Side-chain swaps in a nanobody against a Campylobacter concisus periplasmic protein

A tyrosine on a strand, flanked by lysines and close to a methionine and a valine, marks the site on this periplasmic protein from Campylobacter concisus. The binder is a 122-residue nanobody. However plausible they look, all structures and binding effects here are computed, not measured.

Target: MNKIRFLVMLLFIVCSTYAKDINLTGFYKNEPCNISIEITKNTNKAKYFYKIVDNNQTKSQGYISSIKSNGEGEFYIKFKKIDGMYENGSIVIQNYGNSMNEYNHFEDCDSKYLKFDK

Starting nanobody: QVQLQESGGGLVQAGGSLRLSCAVSGSVFLIANAGWYRQAPGKQREFVASIDFFGSTKYRDSVKGRFTISRDNAKNTVYLQMNSLKPEDTAVYYCNAYAMPRGATTVDEPYWGQGTQVTVSS

Here is the predicted structure of the unmutated complex.
Amino acid sequence: MNKIRFLVMLLFIVCSTYAKDINLTGFYKNEPCNISIEITKNTNKAKYFYKIVDNNQTKSQGYISSIKSNGEGEFYIKFKKIDGMYENGSIVIQNYGNSMNEYNHFEDCDSKYLKFDK
Amino acid sequence: QVQLQESGGGLVQAGGSLRLSCAVSGSVFLIANAGWYRQAPGKQREFVASIDFFGSTKYRDSVKGRFTISRDNAKNTVYLQMNSLKPEDTAVYYCNAYAMPRGATTVDEPYWGQGTQVTVSS
């Protein structure tokens, strides 16, 4: 009986590490392009608020309305019209599109993909 | 250093199938976007298929319904399943990927593989 209870506790601990809750709050910076993402949590609404600043000017801000997990610790995050990929404490954004879907989120930044680190 | 290596090409009869693999090696944080391109002799390199981080796909019209791009993020590998092959599909197939190396803050250009030959006989 005691060995079975111990195994169940061990299995429960392992399952907990796979089902970690994420905390998006923080200040994320891409130093080369001088772009930042600040994410805060409004406890009254249980929602995340974001603010993207591009070279000291607010580019976009609002509530994050969509966070979708792929089940492996990676998350799709929608900042209005800007999509982000979250993994392991960092956010990656596709800055510009291609000939089939043209866009450019941060025009003074030459890079296709930008990593934002805390 | 990030490297891409294609495999799975070869000679196949029309109507047959091949599965191409593109292994992304090195210290990689994630693959943001990946794709397959092809080049036949005397022609320009052309888009075949792409897949983004979340699995959203796009295809050249002439391969829709016959080709399927997929990815396995745990293995850092991108696949192209090619069914109902036609002689017109004969080309060298190249994979590319916008792979974020660990420690990098930007990726400006995709990494490219060396290519794998696909020959479809009539």

Numbering runs sequentially along each chain, without an antibody scheme. Each variant is compared with the template, the best design so far, and every swap is in the nanobody. At the start, CDR1 meets the target around Tyr113, CDR2 touches its Tyr76 and Met85, and CDR3 pairs with the backbone of its Lys112, Tyr113 and Lys115.

(1) F53E, Y98I and V107L replace a ring against target Met85, a ring against Lys112 and Tyr113, and a valine that hydrogen-bonds to those last two through the backbone. The predicted effect is strongly negative. No reliable complex emerges. Losing both rings and placing a charge beside a methionine may cost too much nonpolar contact.

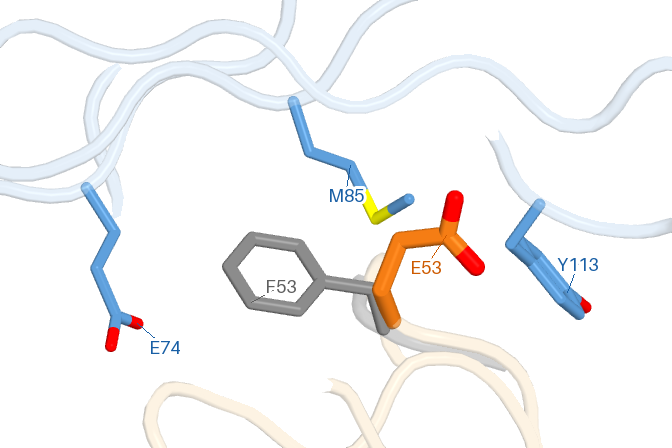
F53E overlaid on the template's pose near target Glu74, Met85 and Tyr113, with the old side chain gray, the new one orange and target residues blue. Here and below, any dashes link polar atoms that lie close in one sampled model; only those that persist from model to model count as bonds in the text.

(2) Y98N and T106L alter CDR3, where Tyr98 lies against target Lys112 and Tyr113, and Thr106 against Pro32 and Ser111. Predicted affinity is much lower, and the nanobody cannot be placed with confidence. Asparagine offers little of a ring's surface, and leucine may fit poorly beside the serine.

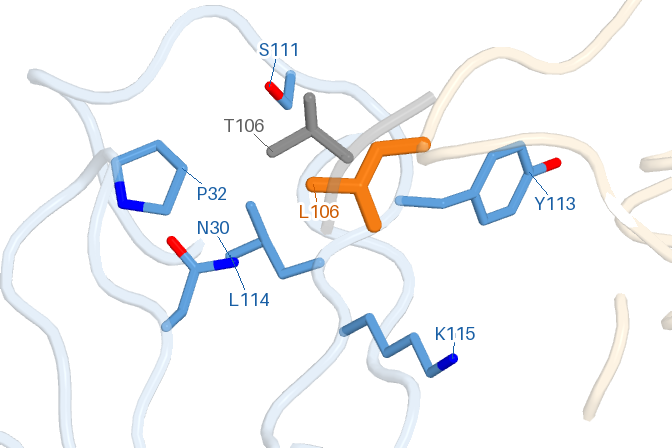
T106L near target Pro32, Ser111 and Leu114.

(3) F29W, L30F and N33G reshape CDR1. Phe29 contacts target Glu87, Val92 and Lys115, Leu30 grazes Glu87 and Val92, and Asn33 rests on Tyr113. The variant is predicted to weaken binding sharply. Its pose is uncertain, so crowding by the larger rings and loosening by glycine are only possibilities.

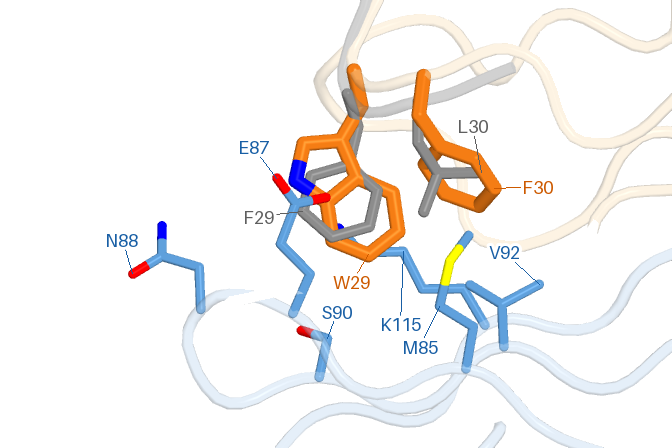
F29W and L30F near target Glu87, Val92 and Lys115.

(4) N33E changes the asparagine against target Tyr113, and G55R adds a side chain where CDR2 has no stable contact. Predicted affinity is higher, and this variant becomes the template. Glu33 hydrogen-bonds to Tyr113, while Arg55 only brushes target Asn70. The binder's Ala32 gains contact with Met85 and its Thr106 leaves Pro32. Carboxylate is a good acceptor for a tyrosine hydroxyl, which may explain the gain, although neither swap is tested alone.

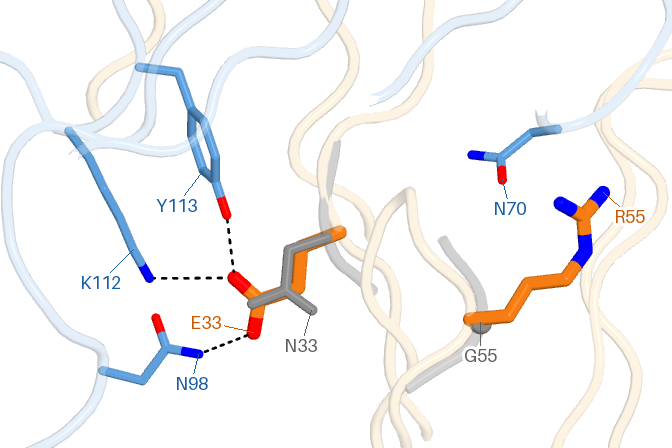
N33E and G55R with target Asn70, Lys112 and Tyr113.

(5) A32L enlarges an alanine touching target Met85 and Tyr113. T105S removes a methyl from a residue that contacts target Pro32 and hydrogen-bonds through its backbone to Asn30 and Lys115. The pair is predicted to improve binding and is carried forward. Ser105 keeps the threonine's contacts, and Leu32 retains only Tyr113. The binder's Glu33 now also lies against Tyr113, and its Phe53 leaves Glu74 and reaches Val92 and Gln94, while Phe29 and Leu30 release Val92. This repacking may be the benefit. In the new template, Glu33 and Arg55 form salt bridges with target Lys112 and Glu74, respectively.

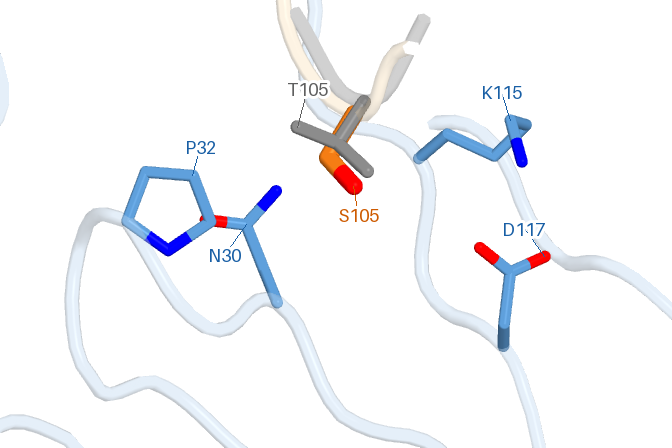
T105S among target Asn30, Pro32, Lys115 and Asp117.

(6) L32V and E33N shorten two neighbors of target Tyr113, the second of which also pairs with Lys112. V107A trims the valine bonded to the backbone of both. Predicted affinity falls steeply, with no dependable pose. Asparagine cannot form the salt bridge, but it serves in the starting design, so the smaller nonpolar side chains probably contribute.

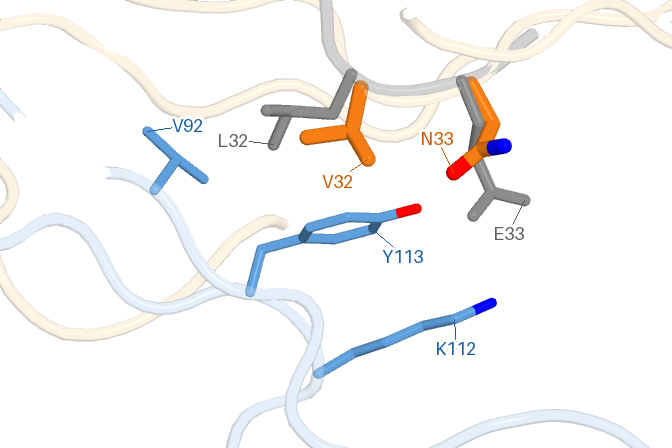
E33N and L32V overlaid on the template's pose beside target Val92, Lys112 and Tyr113.

(7) L32G and E33G remove the leucine against target Tyr113 and the glutamate bonded to Tyr113 and Lys112. The predicted effect is negative. Gly32 scarcely reaches the tyrosine, and Gly33 holds it through a backbone hydrogen bond. The binder's Phe29 and Leu30 regain Val92 and its Phe54 meets Gly84, but Arg55 loses its salt bridge to Glu74. The added contacts apparently do not make up for the lost packing and charge pairing.

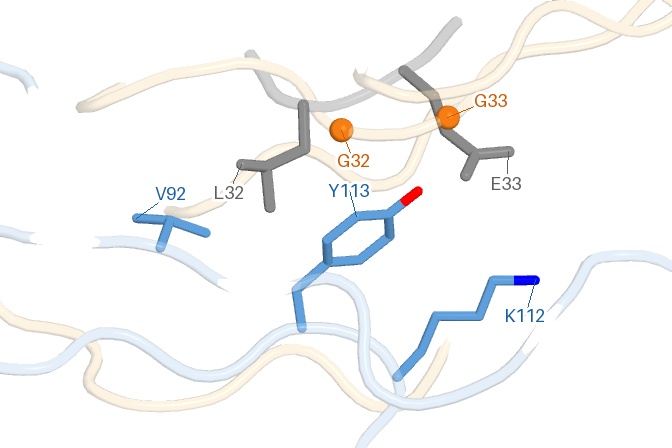
E33G and L32G beside target Val92, Lys112 and Tyr113.

(8) L30Y replaces a leucine touching target Met85, and F53Y adds a hydroxyl to the ring set among Met85, Val92, Gln94 and Tyr113. The swaps are predicted to impair binding severely. Tyr30 touches Val92 instead, and Tyr53 keeps only Met85. The binder's Phe54 also meets Met85, while its Met100 loses Tyr113. The hydroxyl at 53 may be hard to accommodate in this largely nonpolar patch.

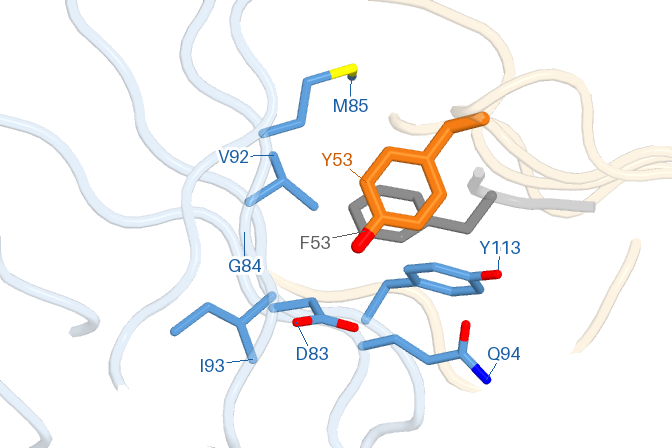
F53Y with target Met85, Val92, Gln94 and Tyr113.

(9) T106H and D108Q change the threonine against target Pro32 and Ser111 and the aspartate hydrogen-bonded to Ser111. The predicted effect is large and negative. His106 keeps only Ser111, and Gln108 redirects its hydrogen bonding to target Asp110. Farther away, the binder's Phe53 loses Val92, Gln94 and Tyr113, suggesting that a local change in CDR3 can unsettle packing elsewhere.

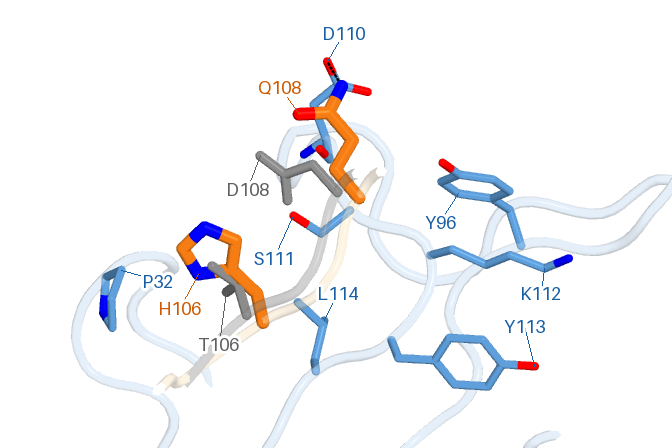
D108Q and T106H near target Pro32, Asp110 and Ser111.

(10) F53M and Y98L make two rings aliphatic, one lying among target Met85, Val92, Gln94 and Tyr113, the other against Lys112 and Tyr113. Predicted affinity is lower. Met53 touches Val92, Ile93 and Tyr113, and Leu98 only Tyr113. Despite new contacts with target Gly84 and Glu74, CDR3 loosens: Met100 leaves Tyr113, Val107 loses its backbone bond to Lys112, and Asp108 no longer sits against Ser111. The Tyr98 ring may help brace this loop.

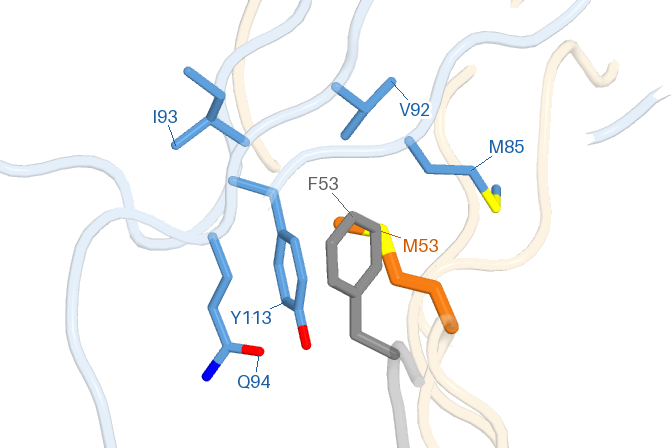
F53M among target Met85, Val92, Ile93 and Tyr113.

(11) L32V, R55G and V107A shrink the leucine on target Tyr113, the arginine paired with Glu74, and the valine bonded to the backbone of Lys112 and Tyr113. Binding is predicted to weaken greatly, and no trustworthy pose is found. Variant 6 shares L32V and V107A, which casts suspicion on that pair without separating them.

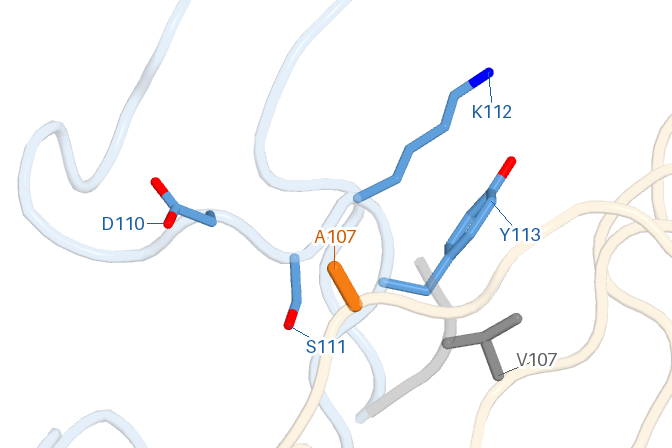
V107A overlaid on the template's pose beside target Ser111, Lys112 and Tyr113.

(12) E33G removes the glutamate bonded to target Lys112 and Tyr113, M100F replaces a methionine against Tyr113 and Lys115, and S105T restores threonine beside Asn30, Pro32 and Lys115. The predicted effect is heavily negative, leaving the complex unresolved. Gly33 and Thr105 each occur in other variants that do dock, so a poor fit of the rigid ring at 100 is a plausible cause.

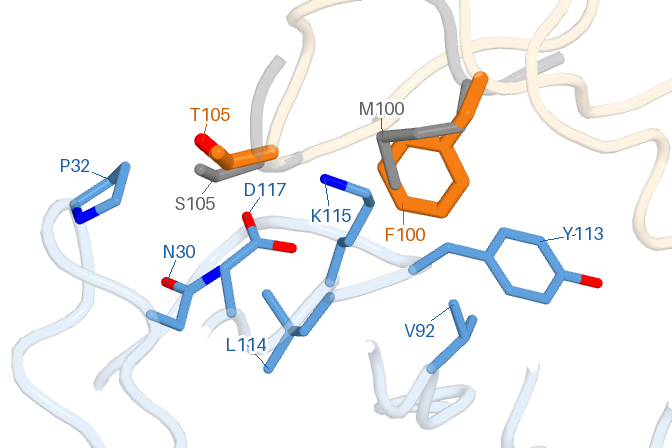
S105T and M100F near target Asn30, Pro32, Tyr113 and Lys115.

(13) E33V and R55S replace the salt-bridge partners of target Lys112 and Glu74, and S105E puts a charge on the serine beside Asn30, Pro32 and Lys115. Predicted affinity is far lower. Val33 only skims Tyr113, and Ser55 has no lasting contact. Glu105 keeps the serine's contacts but lies near the like-charged target Asp117. The pose shifts, drawing the binder's Phe53 from Val92, Gln94 and Tyr113 toward Glu74. Lost attraction and added repulsion probably both matter.

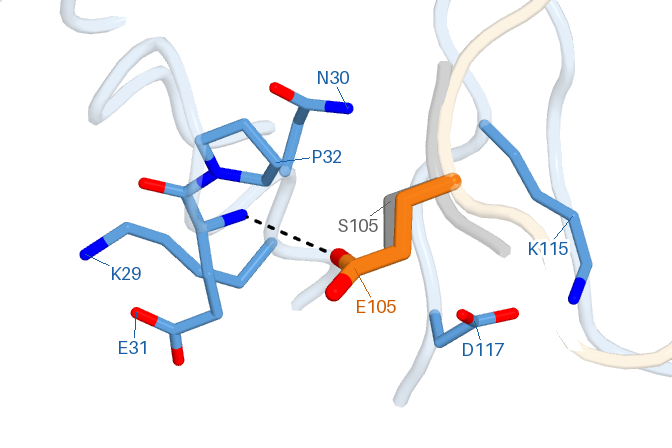
S105E near target Asn30, Pro32, Lys115 and Asp117.

(14) L32R puts a cation in place of the leucine on target Tyr113, and D108S shortens the aspartate bonded to Ser111. The variant is predicted to impair binding substantially. Arg32 forms a salt bridge with Glu87 and touches Val92 and Tyr113, but Ser108 makes only glancing contacts, and the binder's Phe53 loses Gln94. The new ion pair may not repay the lost serine bond or the cost of a charge in nonpolar surroundings.

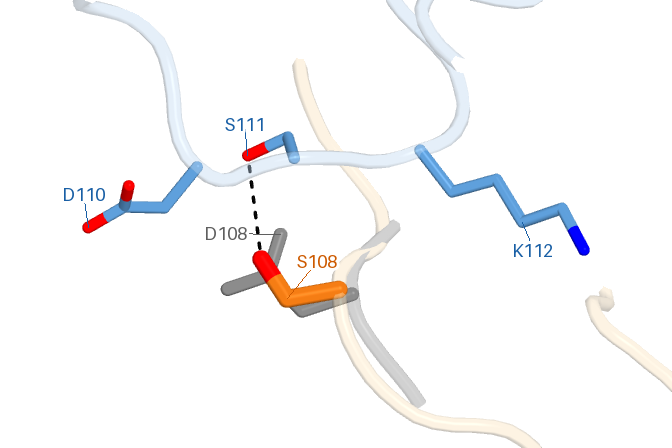
D108S beside target Asp110, Ser111 and Lys112.

(15) F54R replaces a ring lying against target Tyr76 and Asp83, and V107G strips the side chain from the residue paired with Lys112 and Tyr113. The predicted effect is markedly negative. Arg54 forms a salt bridge with Asp83 but loses Tyr76, while Gly107 keeps the backbone bonds. The contacts do not readily explain so large a drop, though lost aromatic packing and a more flexible CDR3 could contribute.

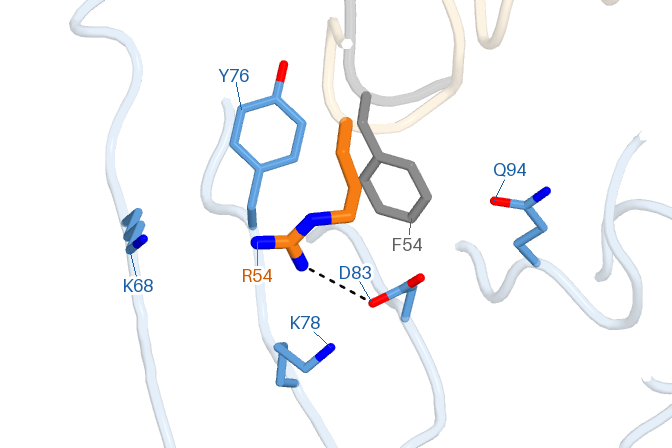
F54R near target Tyr76, Lys78 and Asp83.

(16) M100V shortens the methionine against target Tyr113 and Lys115, and S105Y enlarges the serine beside Asn30, Pro32 and Lys115. Predicted affinity drops a long way, and the nanobody has no convincing placement. Valine may lack methionine's reach, and tyrosine may crowd a position where the two backbones meet.

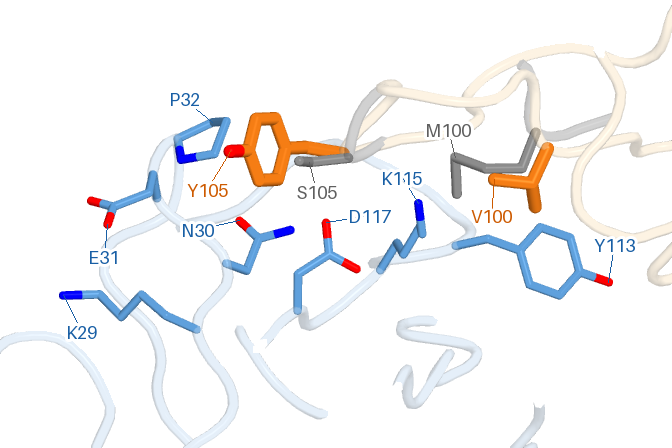
S105Y and M100V near target Asn30, Pro32, Tyr113 and Lys115.

(17) F53L replaces the ring among target Met85, Val92, Gln94 and Tyr113, and R55W replaces the arginine paired with Glu74. Together they are predicted to weaken binding. Leu53 keeps all but Gln94, and Trp55 spreads over Asn70, Tyr76 and Met85. The binder's Leu30 gains Glu87, and its Phe54 gains Gly84 and Met85. The broader packing seems not to compensate for the missing salt bridge and phenyl ring.

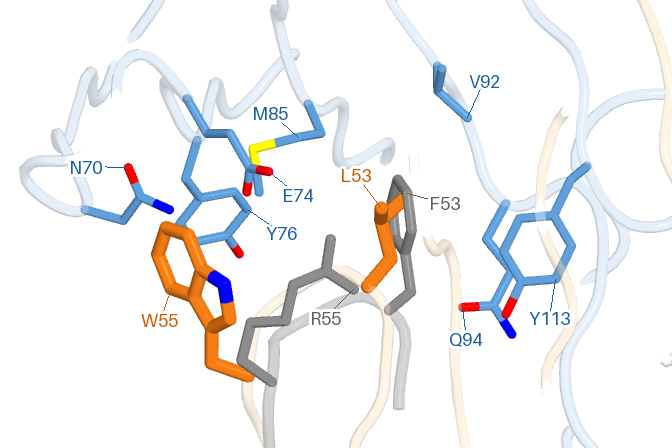
F53L and R55W with target Glu74, Tyr76, Met85 and Val92.

(18) F53Y hydroxylates the ring among target Met85, Val92, Gln94 and Tyr113, and D108N neutralizes the aspartate bonded to Ser111. Predicted affinity is considerably lower. Asn108 preserves the aspartate's contacts, whereas Tyr53 touches only Glu74 and Met85. As in variant 8, tyrosine leaves the Val92 and Tyr113 patch, making it the likelier cause, although the lost charge may also count.

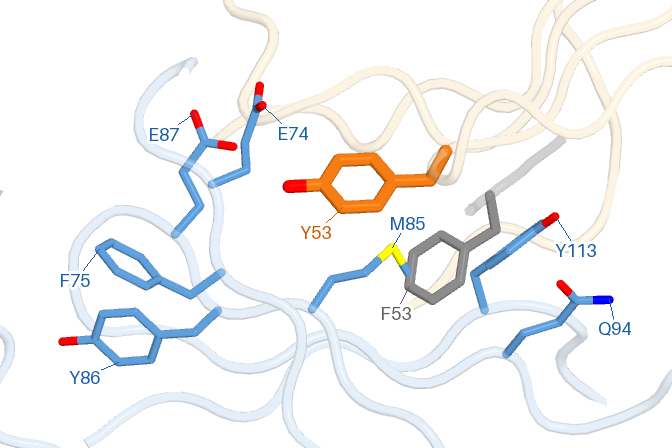
F53Y near target Glu74, Met85, Gln94 and Tyr113.

(19) L30K replaces the leucine touching target Met85, A99V enlarges a residue with no persistent target contact, and D108E lengthens the aspartate bonded to Ser111. The predicted effect is positive, and all three swaps are retained. Lys30 still lies against Met85 and adds salt bridges to Glu74 and Glu87. Val99 stays clear of the target, and Glu108 maintains the Ser111 contacts. Lysine is the likeliest contributor, since its aliphatic stem can stand in for leucine while its amine reaches the acids, but it is not tested alone.

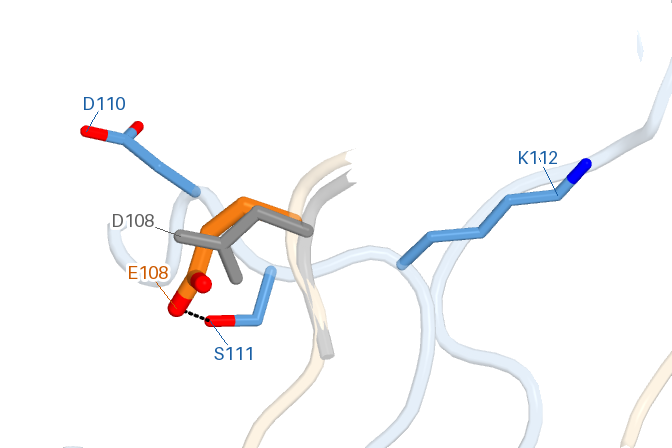
D108E beside target Asp110, Ser111 and Lys112.

Variant 19 is the best design overall, carrying L30K, A32L, N33E, G55R, A99V, T105S and D108E. Its modelled interface is confident, and its predicted affinity is far higher than that of the starting nanobody.

Final nanobody: QVQLQESGGGLVQAGGSLRLSCAVSGSVFKILEAGWYRQAPGKQREFVASIDFFRSTKYRDSVKGRFTISRDNAKNTVYLQMNSLKPEDTAVYYCNAYVMPRGASTVEEPYWGQGTQVTVSS

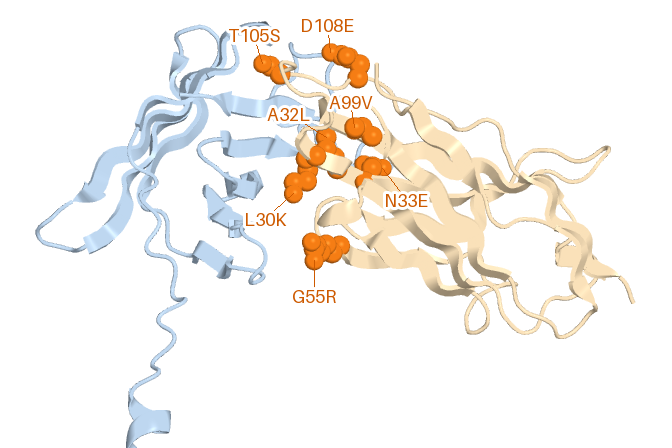
The final complex, with the target pale blue, the nanobody pale orange and side chains that differ from the start as orange spheres.

Every variant combines swaps, so preferences at single positions remain inferences. The predictions favor a binder that surrounds target Tyr113 with Leu32, Glu33, Phe53, Tyr98 and Met100. Phenylalanine suits position 53, where it also covers target Met85, Val92 and Gln94 and bonds to Tyr76 through its backbone. Rings at 54 and 29 cover target Tyr76 and Lys115, respectively. Around this core, the predictions favor complementary charges: cations at 30 and 55 for target Glu74, with Lys30 also reaching Glu87, and glutamate at 33 for Lys112. In CDR3 they favor backbone pairing through a small neutral residue at 105 and valine at 107, with threonine at 106 and an acid at 108 against target Ser111.

The predictions disfavor variants with a hydroxyl or charge at 53, an acid at 105 near target Asp117, larger residues at 105 or 106, or less side chain around Tyr113. They also argue against gaining a salt bridge at the expense of established contacts, since the helpful charges in these models arrive with the nonpolar core intact.